The target, phosphinothricin N-acetyltransferase from Vibrionaceae: MTIRAVQAGDLPAINDIYNHYVRETSITFDYEPWSIERRQAWLQKLAENEDYYHVLVKENEHGQVIGFAYNSEFREKQAYKVSSEITIYLHPELRAKGLGSELFQALLDKMVASPISRAYSVITLPNPASLKLHEKFGFQQVGLLTDVGYKFDQYHSVAILEKTTL

The starting design, an 80-residue minibinder: HPTEEQIAKREAAIERAEALIEELEAMGMKNQAELLQSLLDLLEDMIDEQDENDDIEDVREELEEFIEELERQAEAARRQ

In silico complex, binder last:
């Protein structure tokens, strides 16, 4: 299994993973699946600041993309550029043992080498696996936004997690 | 080093989680099944990687608590 930087050819597989969660879960608050064009624009936007932002994929032994992770703009205003939001998604059926931890660590290693000083995650609750995984990597919960989202005829809360720089 | 009791609790929690995942999927509660599968996978990964025993026990306890919550949701769904 290999972790590597994203290539343009990976975008359909990334979309297949992400759009599963859009359609089937409240883990993401998007209502509509992303088009490939939107995904291409997303990648191009991140590449404009490649010193700050990284997109990683993990392949299984068969060359299939089974997970992706990236960091992105925390907030638009310039002063926020030292902080970044992280995002990780795993293939719902092709998951491999240790995939989340391995991909998480690889992304953090890229961020430590960058100008970014703080990492944030926004986790829809409940999600004890994601909370425990973030805790393993030194994140702490710094906020709770109660009933901040609405999807599938329900309100959902999110936890805000933070990792300070090393 | 886990005790015999801790080993037995881990095996029991894993078995309960596996059974409940199948039930949740059969009931169409796919979001809940995916969340439970993710926590089960984390526990099994930590055991395989020989993480600290106290950390593994913490995740096992979390898994047991989540199983109980999802059993309540499944029961409520059957009554509708």
């Amino acid at each position: 299994m290999t972790i590597r930087a994203v290539q343009a050819g990976d975008l359909p597989a990334i979309n297949d993973i992400y759009n599963h969660y859009v359609r089937e879960t409240s883990i993401t608050f998007d209502y509509e699946p992303w088009s490939i064009e939107r995904r291409q624009a997303w990648l191009q936007k991140l590449a404009e600041n490649e010193d700050y932002y990284h997109v990683l994929v993990k392949e299984n032994e068969h060359g299939q993309v089974i997970g992706f992770a990236y960091n992105s703009e925390f907030r638009e205003k310039q002063a926020y550029k030292v902080s970044s939001e992280i995002t990780i998604y795993l293939h719902p059926e092709l998951r491999a043992k240790g995939l989340g931890s391995e991909l998480f660590q690889a992304l953090l290693d890229k961020m430590v080498a960058s100008p970014i000083s703080r990492a944030y995650s926004v986790i829809t609750l409940p999600n004890p696996a994601s909370l425990k995984l973030h805790e393993k990597f030194g994140f702490q919960q710094v906020g709770l936004l109660t009933d901040v989202g609405y999807k599938f005829d329900q309100y959902h809360s999110v936890a805000i997690l933070e990792k300070t720089t090393l | 080093h886990p005790t015999e009791e801790q080993i037995a609790k881990r095996e029991a929690a894993i078995e309960r989680a596996e059974a409940l995942i199948e039930e949740l999927e059969a009931m169409g509660m796919k979001n809940q099944a995916e969340l439970l599968q993710s926590l089960l996978d984390l526990l099994e990964d930590m055991i395989d990687e020989q993480d600290e025993n106290d950390d593994i026990e913490d995740v096992r306890e979390e898994l047991e608590e989540f199983i109980e919550e999802l059993e309540r949701q499944a029961e409520a769904a059957r009554r509708q």

On the target, the site centres on P126, N127, P128 and A129. Around them lie the positively charged R95, K97, K132 and K136, and an edge that includes Y21, T25 and P92. The binder meets this surface mainly with helices 2 and 3.

Every structure and binding verdict here comes from computation, with no experiment behind it. Each mutant is made from, and compared with, the incumbent, the best design so far.

Q: Binder V59, in helix 3, rests against target K132. What does V59W do?

A: Predicted affinity is far lower, and no reliable bound arrangement emerges. Tryptophan may be too bulky for the space beside the lysine.

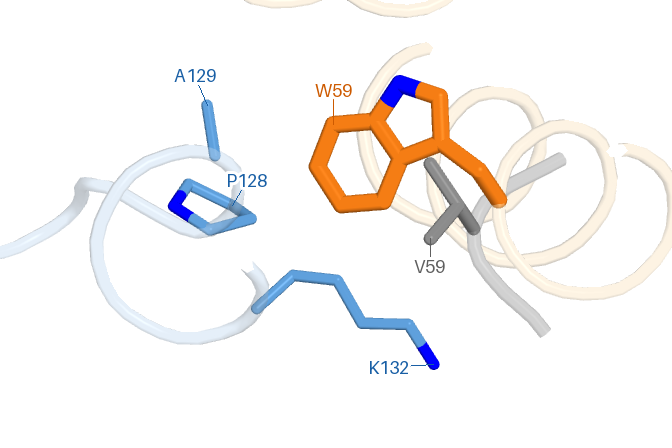
V59W, with the old side chain gray, the new one orange, and target P128, A129 and K132 blue. Dashes in these pictures mark polar contacts in a single prediction; the text follows the consensus of the predictions, so the two can differ.

Q: Binder N31, in helix 2, touches target T25, while E62, in helix 3, lies against target P128 and K132. How does N31T/E62W fare?

A: It is a much poorer predicted binder and cannot be placed with confidence. Crowding by tryptophan is plausible, but either substitution could be responsible.

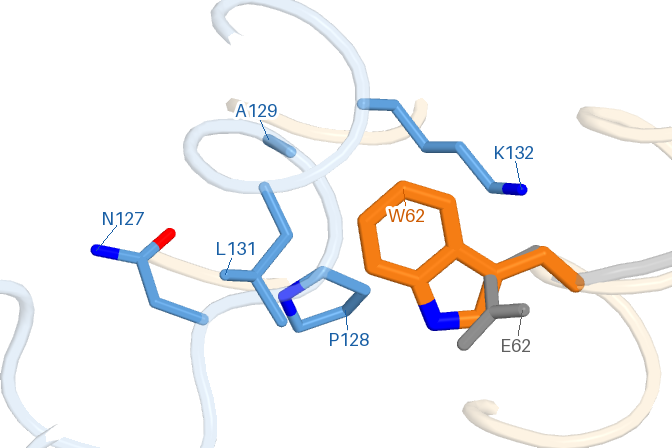
E62W laid onto the incumbent's pose, near target P128 and K132.

Q: In binder helix 2, L35 contacts target P126 and N127, and E44 has no steady partner. What about L35F/E44N?

A: The pair is predicted to impair binding severely, leaving the pose uncertain. Suspicion falls on the rigid phenylalanine ring at a contact position, though its effect is not isolated.

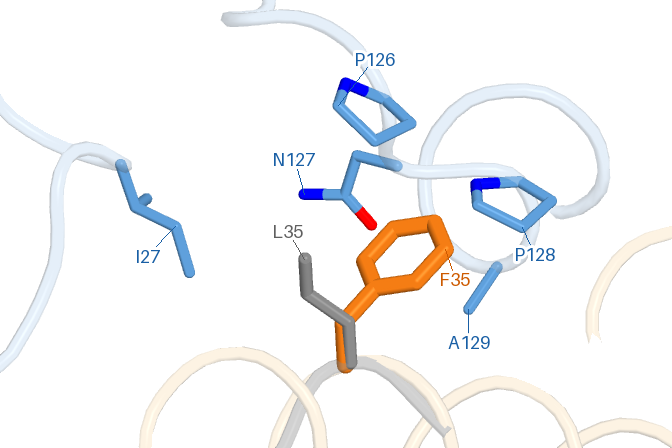
L35F laid onto the incumbent's pose, near target I27, P126 and N127.

Q: L35I swaps that leucine, beside target P126 and N127, for its isomer. What follows?

A: This mutant is predicted to bind far more weakly. I35 only grazes target P126 to P128, and the salt bridges to target K136 disappear, although binder N31 gains hydrogen bonds to target S26. Branching nearer the backbone probably spoils the fit.

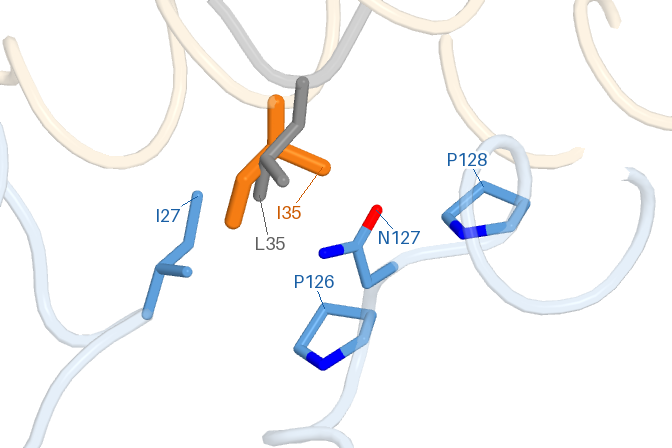
L35I beside target I27, P126, N127 and P128.

Q: Further along binder helix 2, L39 covers target P128 and A129, and L42 meets target K132. What comes of L39R/L42W?

A: Predicted affinity is much lower, with no dependable pose. A charge on a nonpolar patch, extra bulk, or both may be the cause.

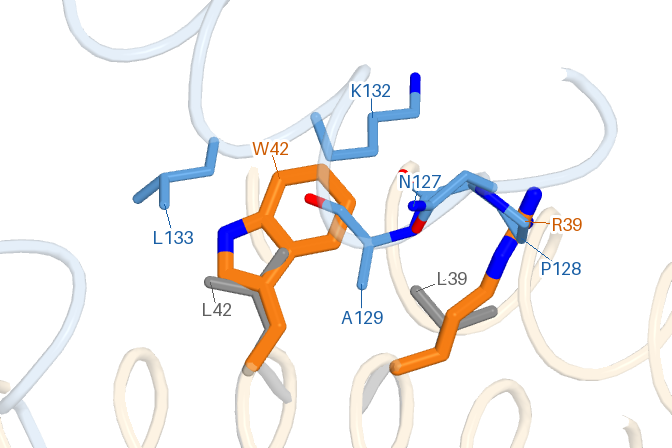
L39R/L42W laid onto the incumbent's pose, near target P128, A129 and K132.

Q: With binder L35 on target P126 and N127, and binder E62 on target P128 and K132, what does L35K/E62F bring?

A: The mutant is predicted to bind much more weakly, and its position is uncertain. Burying a lysine's charge could be costly, though the new aromatic ring may also contribute.

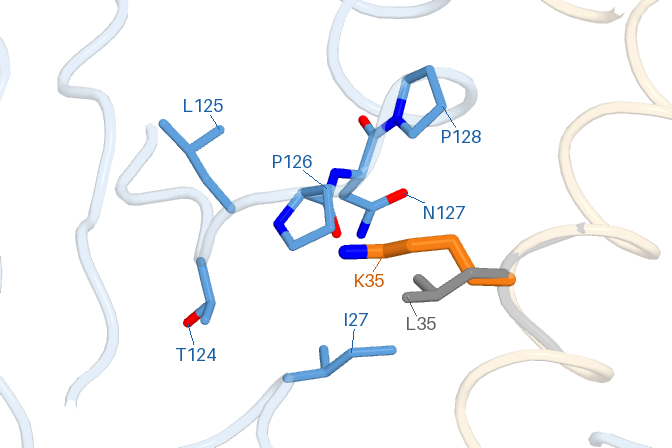
L35K laid onto the incumbent's pose, near target P126, N127 and P128.

Q: Binder D45, in helix 2, touches target K97 and hydrogen-bonds to the backbone of target G98. With L42 resting on target K132, what does L42Q/D45Y do?

A: It yields a far poorer predicted binder whose placement is unresolved. Removing both a hydrophobic side chain and a backbone-binding carboxylate may explain this, but their shares are unknown.

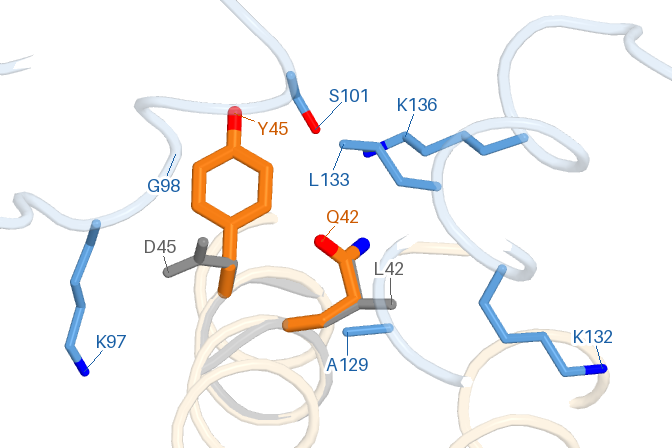
L42Q/D45Y laid onto the incumbent's pose, near target K97, G98 and K132.

Q: In binder helix 3, D58 forms a salt bridge with target K132 but sits near the like-charged target E135, and V59 leans on the same lysine. How does D58Q/V59D compare?

A: Predicted affinity is far lower. Q58 has no stable partner. Binder D59 and E62 gain salt bridges to target K132, but those to target K136 vanish, as does E62's contact with target P128. New charge pairs apparently cannot repay these losses.

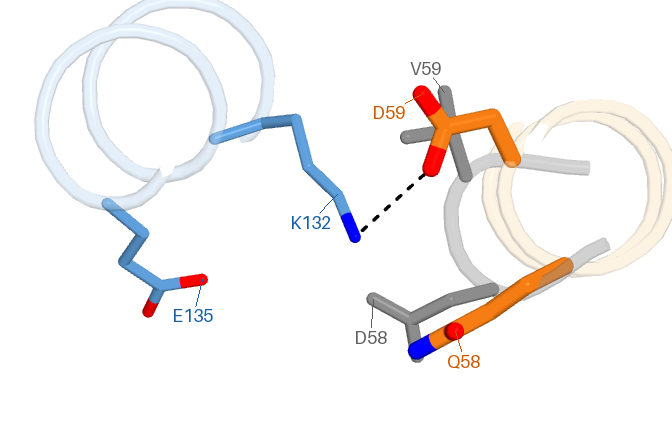
D58Q/V59D beside target K132 and E135.

Q: Binder E34, in helix 2, touches and hydrogen-bonds to target H20, while D51, in a loop, forms a salt bridge with target K136. What about E34L/D51M?

A: Predicted affinity is essentially unchanged, so the incumbent stays. L34 settles against target Y21 and P92, and M51 touches target K136 without a charge pair. Both substitutions could be neutral, or they could offset each other.

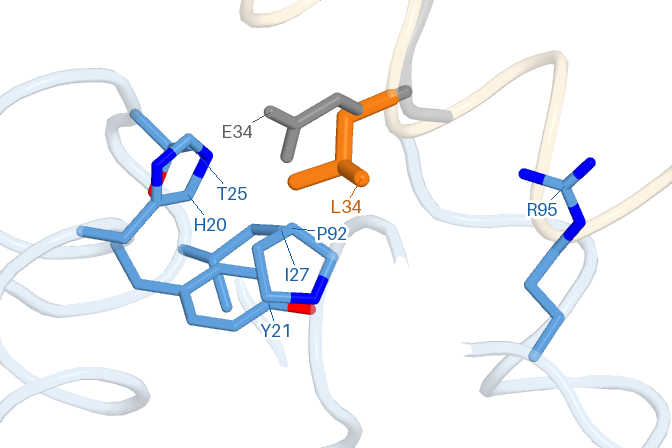
E34L among target H20, Y21 and P92.

Q: Back at binder L35, beside target P126 and N127, what does L35V do?

A: It is predicted to impair binding greatly. V35 merely brushes target P126 to P128, though binder N31 gains a hydrogen bond to the target S26 backbone and E62 a salt bridge to target K132. Like isoleucine, valine branches early and probably lacks leucine's reach.

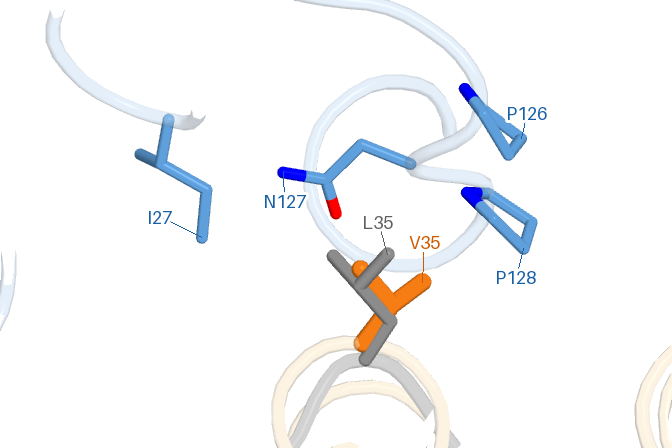
L35V beside target P126, N127 and P128.

Q: Binder F66, in helix 3, lies across target P126 and P128. How does F66M fare?

A: It is a far poorer predicted binder. M66 keeps target P128 but loses P126, while binder L42 picks up target A129. A flexible chain seems no substitute for a flat ring spanning both prolines.

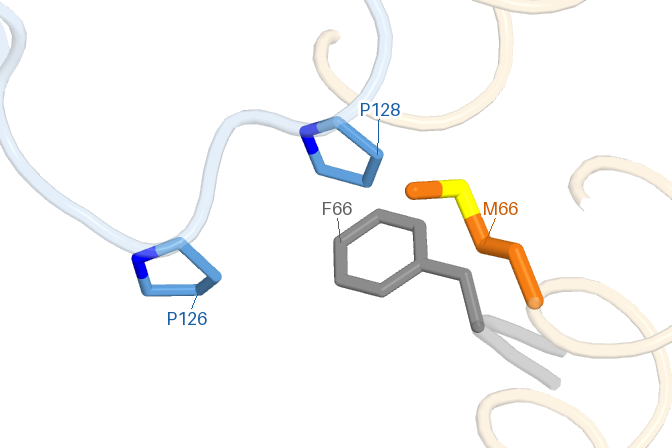
F66M beside target P126 and P128.

Q: What happens with E34L alone, replacing the binder glutamate that hydrogen-bonds to target H20?

A: This mutant is predicted to bind far more tightly and becomes the incumbent. L34 again meets target Y21 and P92, whose rings likely suit a hydrophobic partner. By comparison, D51M appears to cancel this gain in the double mutant, plausibly by removing its salt bridge to target K136.

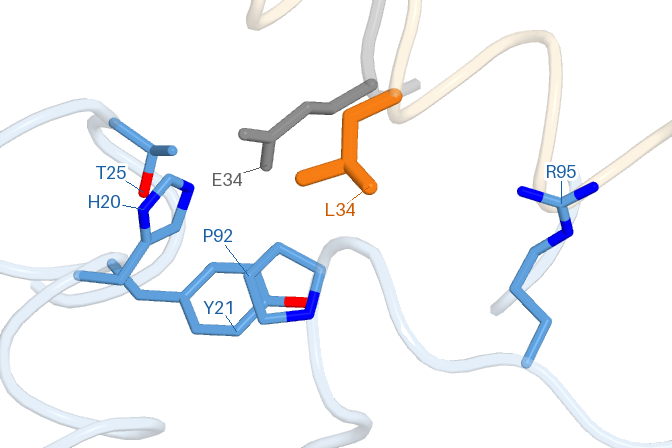
E34L near target H20, Y21, P92 and R95.

Q: With L34 carried forward, binder Q37 in helix 2 rests on target R95, and D51 pairs with target K136. What does Q37Y/D51E do?

A: Predicted affinity is lower. Y37 touches and hydrogen-bonds to target R95, and E51 keeps the bridge to target K136. However, binder D41 and E49 lose their salt bridges to those same residues, and L34 loses target P92. The larger side chains may unsettle their neighbours.

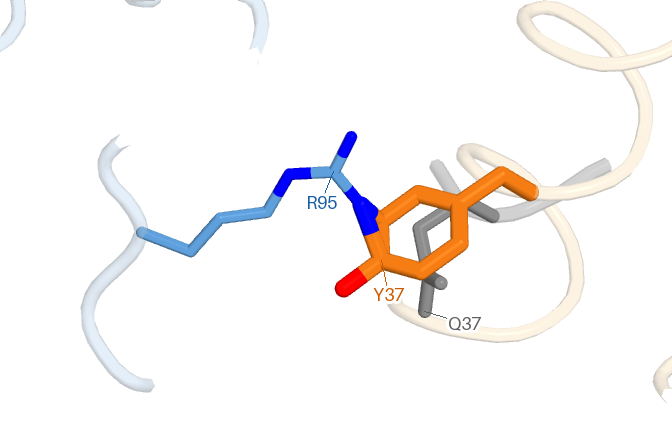
Q37Y beside target R95.

Q: What follows from F66I, at the binder position covering target P126 and P128?

A: The mutant is predicted to bind much more weakly, with no trustworthy pose. Together with the methionine result, this suggests that hydrophobicity alone is insufficient and the ring's shape matters.

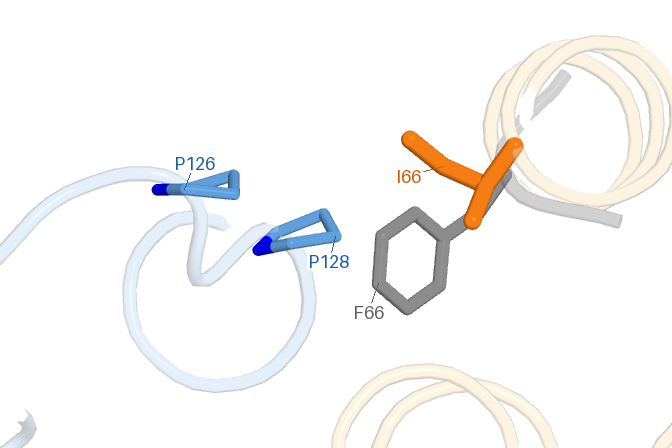
F66I laid onto the incumbent's pose, near target P126 and P128.

Q: Binder E62 lies against target P128 and K132. What about E62Q, similar in size but uncharged?

A: It is a poorer predicted binder. Q62 retains target K132 but loses P128, although binder D58 no longer sits close to target E135. Reduced packing and weaker attraction to the lysine may both contribute.

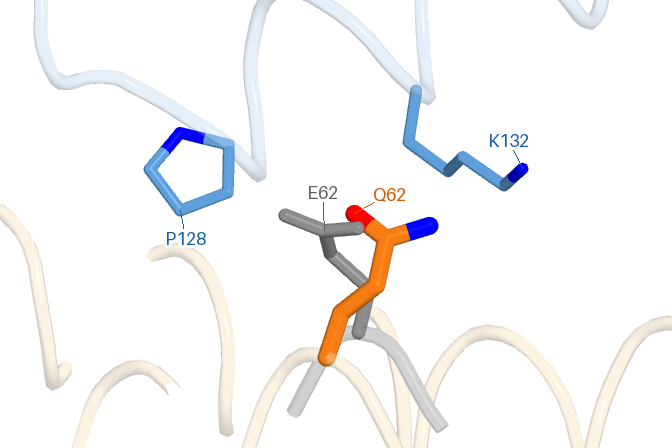
E62Q beside target P128 and K132.

Q: Binder N31 touches target T25, and E65, in helix 3, makes no lasting target contact. What comes of N31E/E65R?

A: The pair is predicted to improve binding and becomes the incumbent. E31 keeps target T25 and adds a hydrogen bond to the backbone of target S26, while R65 still has no steady partner. That bond is a plausible cause, but neither substitution is tested alone.

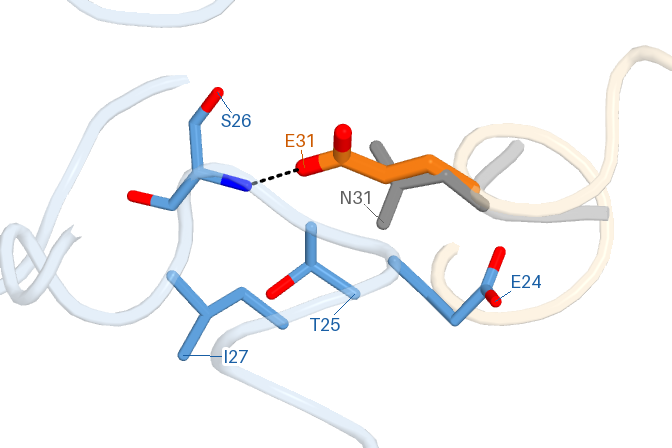
N31E beside target T25 and S26.

The best design overall, a far better predicted binder than the start, carries N31E/E34L/E65R: HPTEEQIAKREAAIERAEALIEELEAMGMKEQALLLQSLLDLLEDMIDEQDENDDIEDVREELERFIEELERQAEAARRQ

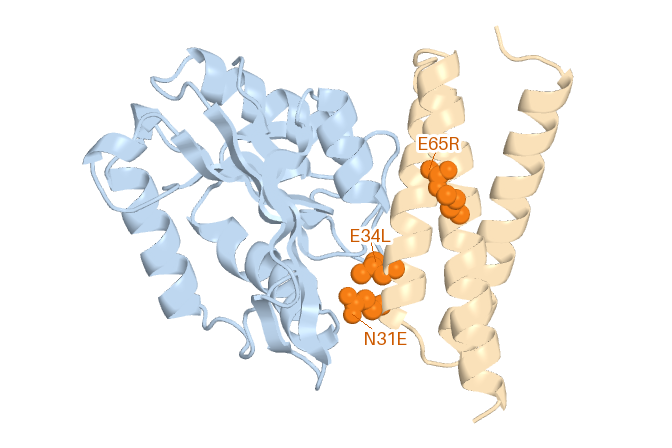
The final complex, with the target pale blue, the binder pale orange, and binder E31, L34 and R65 as orange spheres.

The predictions favor a closely fitted hydrophobic core: binder L35 at target N127, L39 on P128 and A129, L42 on K132 and L133, and aromatic F66 across P126 and P128. Leucine at binder position 34 extends this packing to target Y21 and P92, the clearest single gain, and compact V59 suits target K132.

Around that core they favor acidic binder side chains: D41 for target R95, D48 for K97, E49 and D51 for K136, and D58 and E62 near K132. Binder D45 and E31 hydrogen-bond to the target backbone at G98 and S26 respectively.

They disfavor early-branching side chains at binder position 35, losing the ring at 66, tryptophan at 59, and neutralizing 62 or, by inference, 51. Adding bulk or positive charge to the core also looks unfavorable, though that evidence comes from paired substitutions.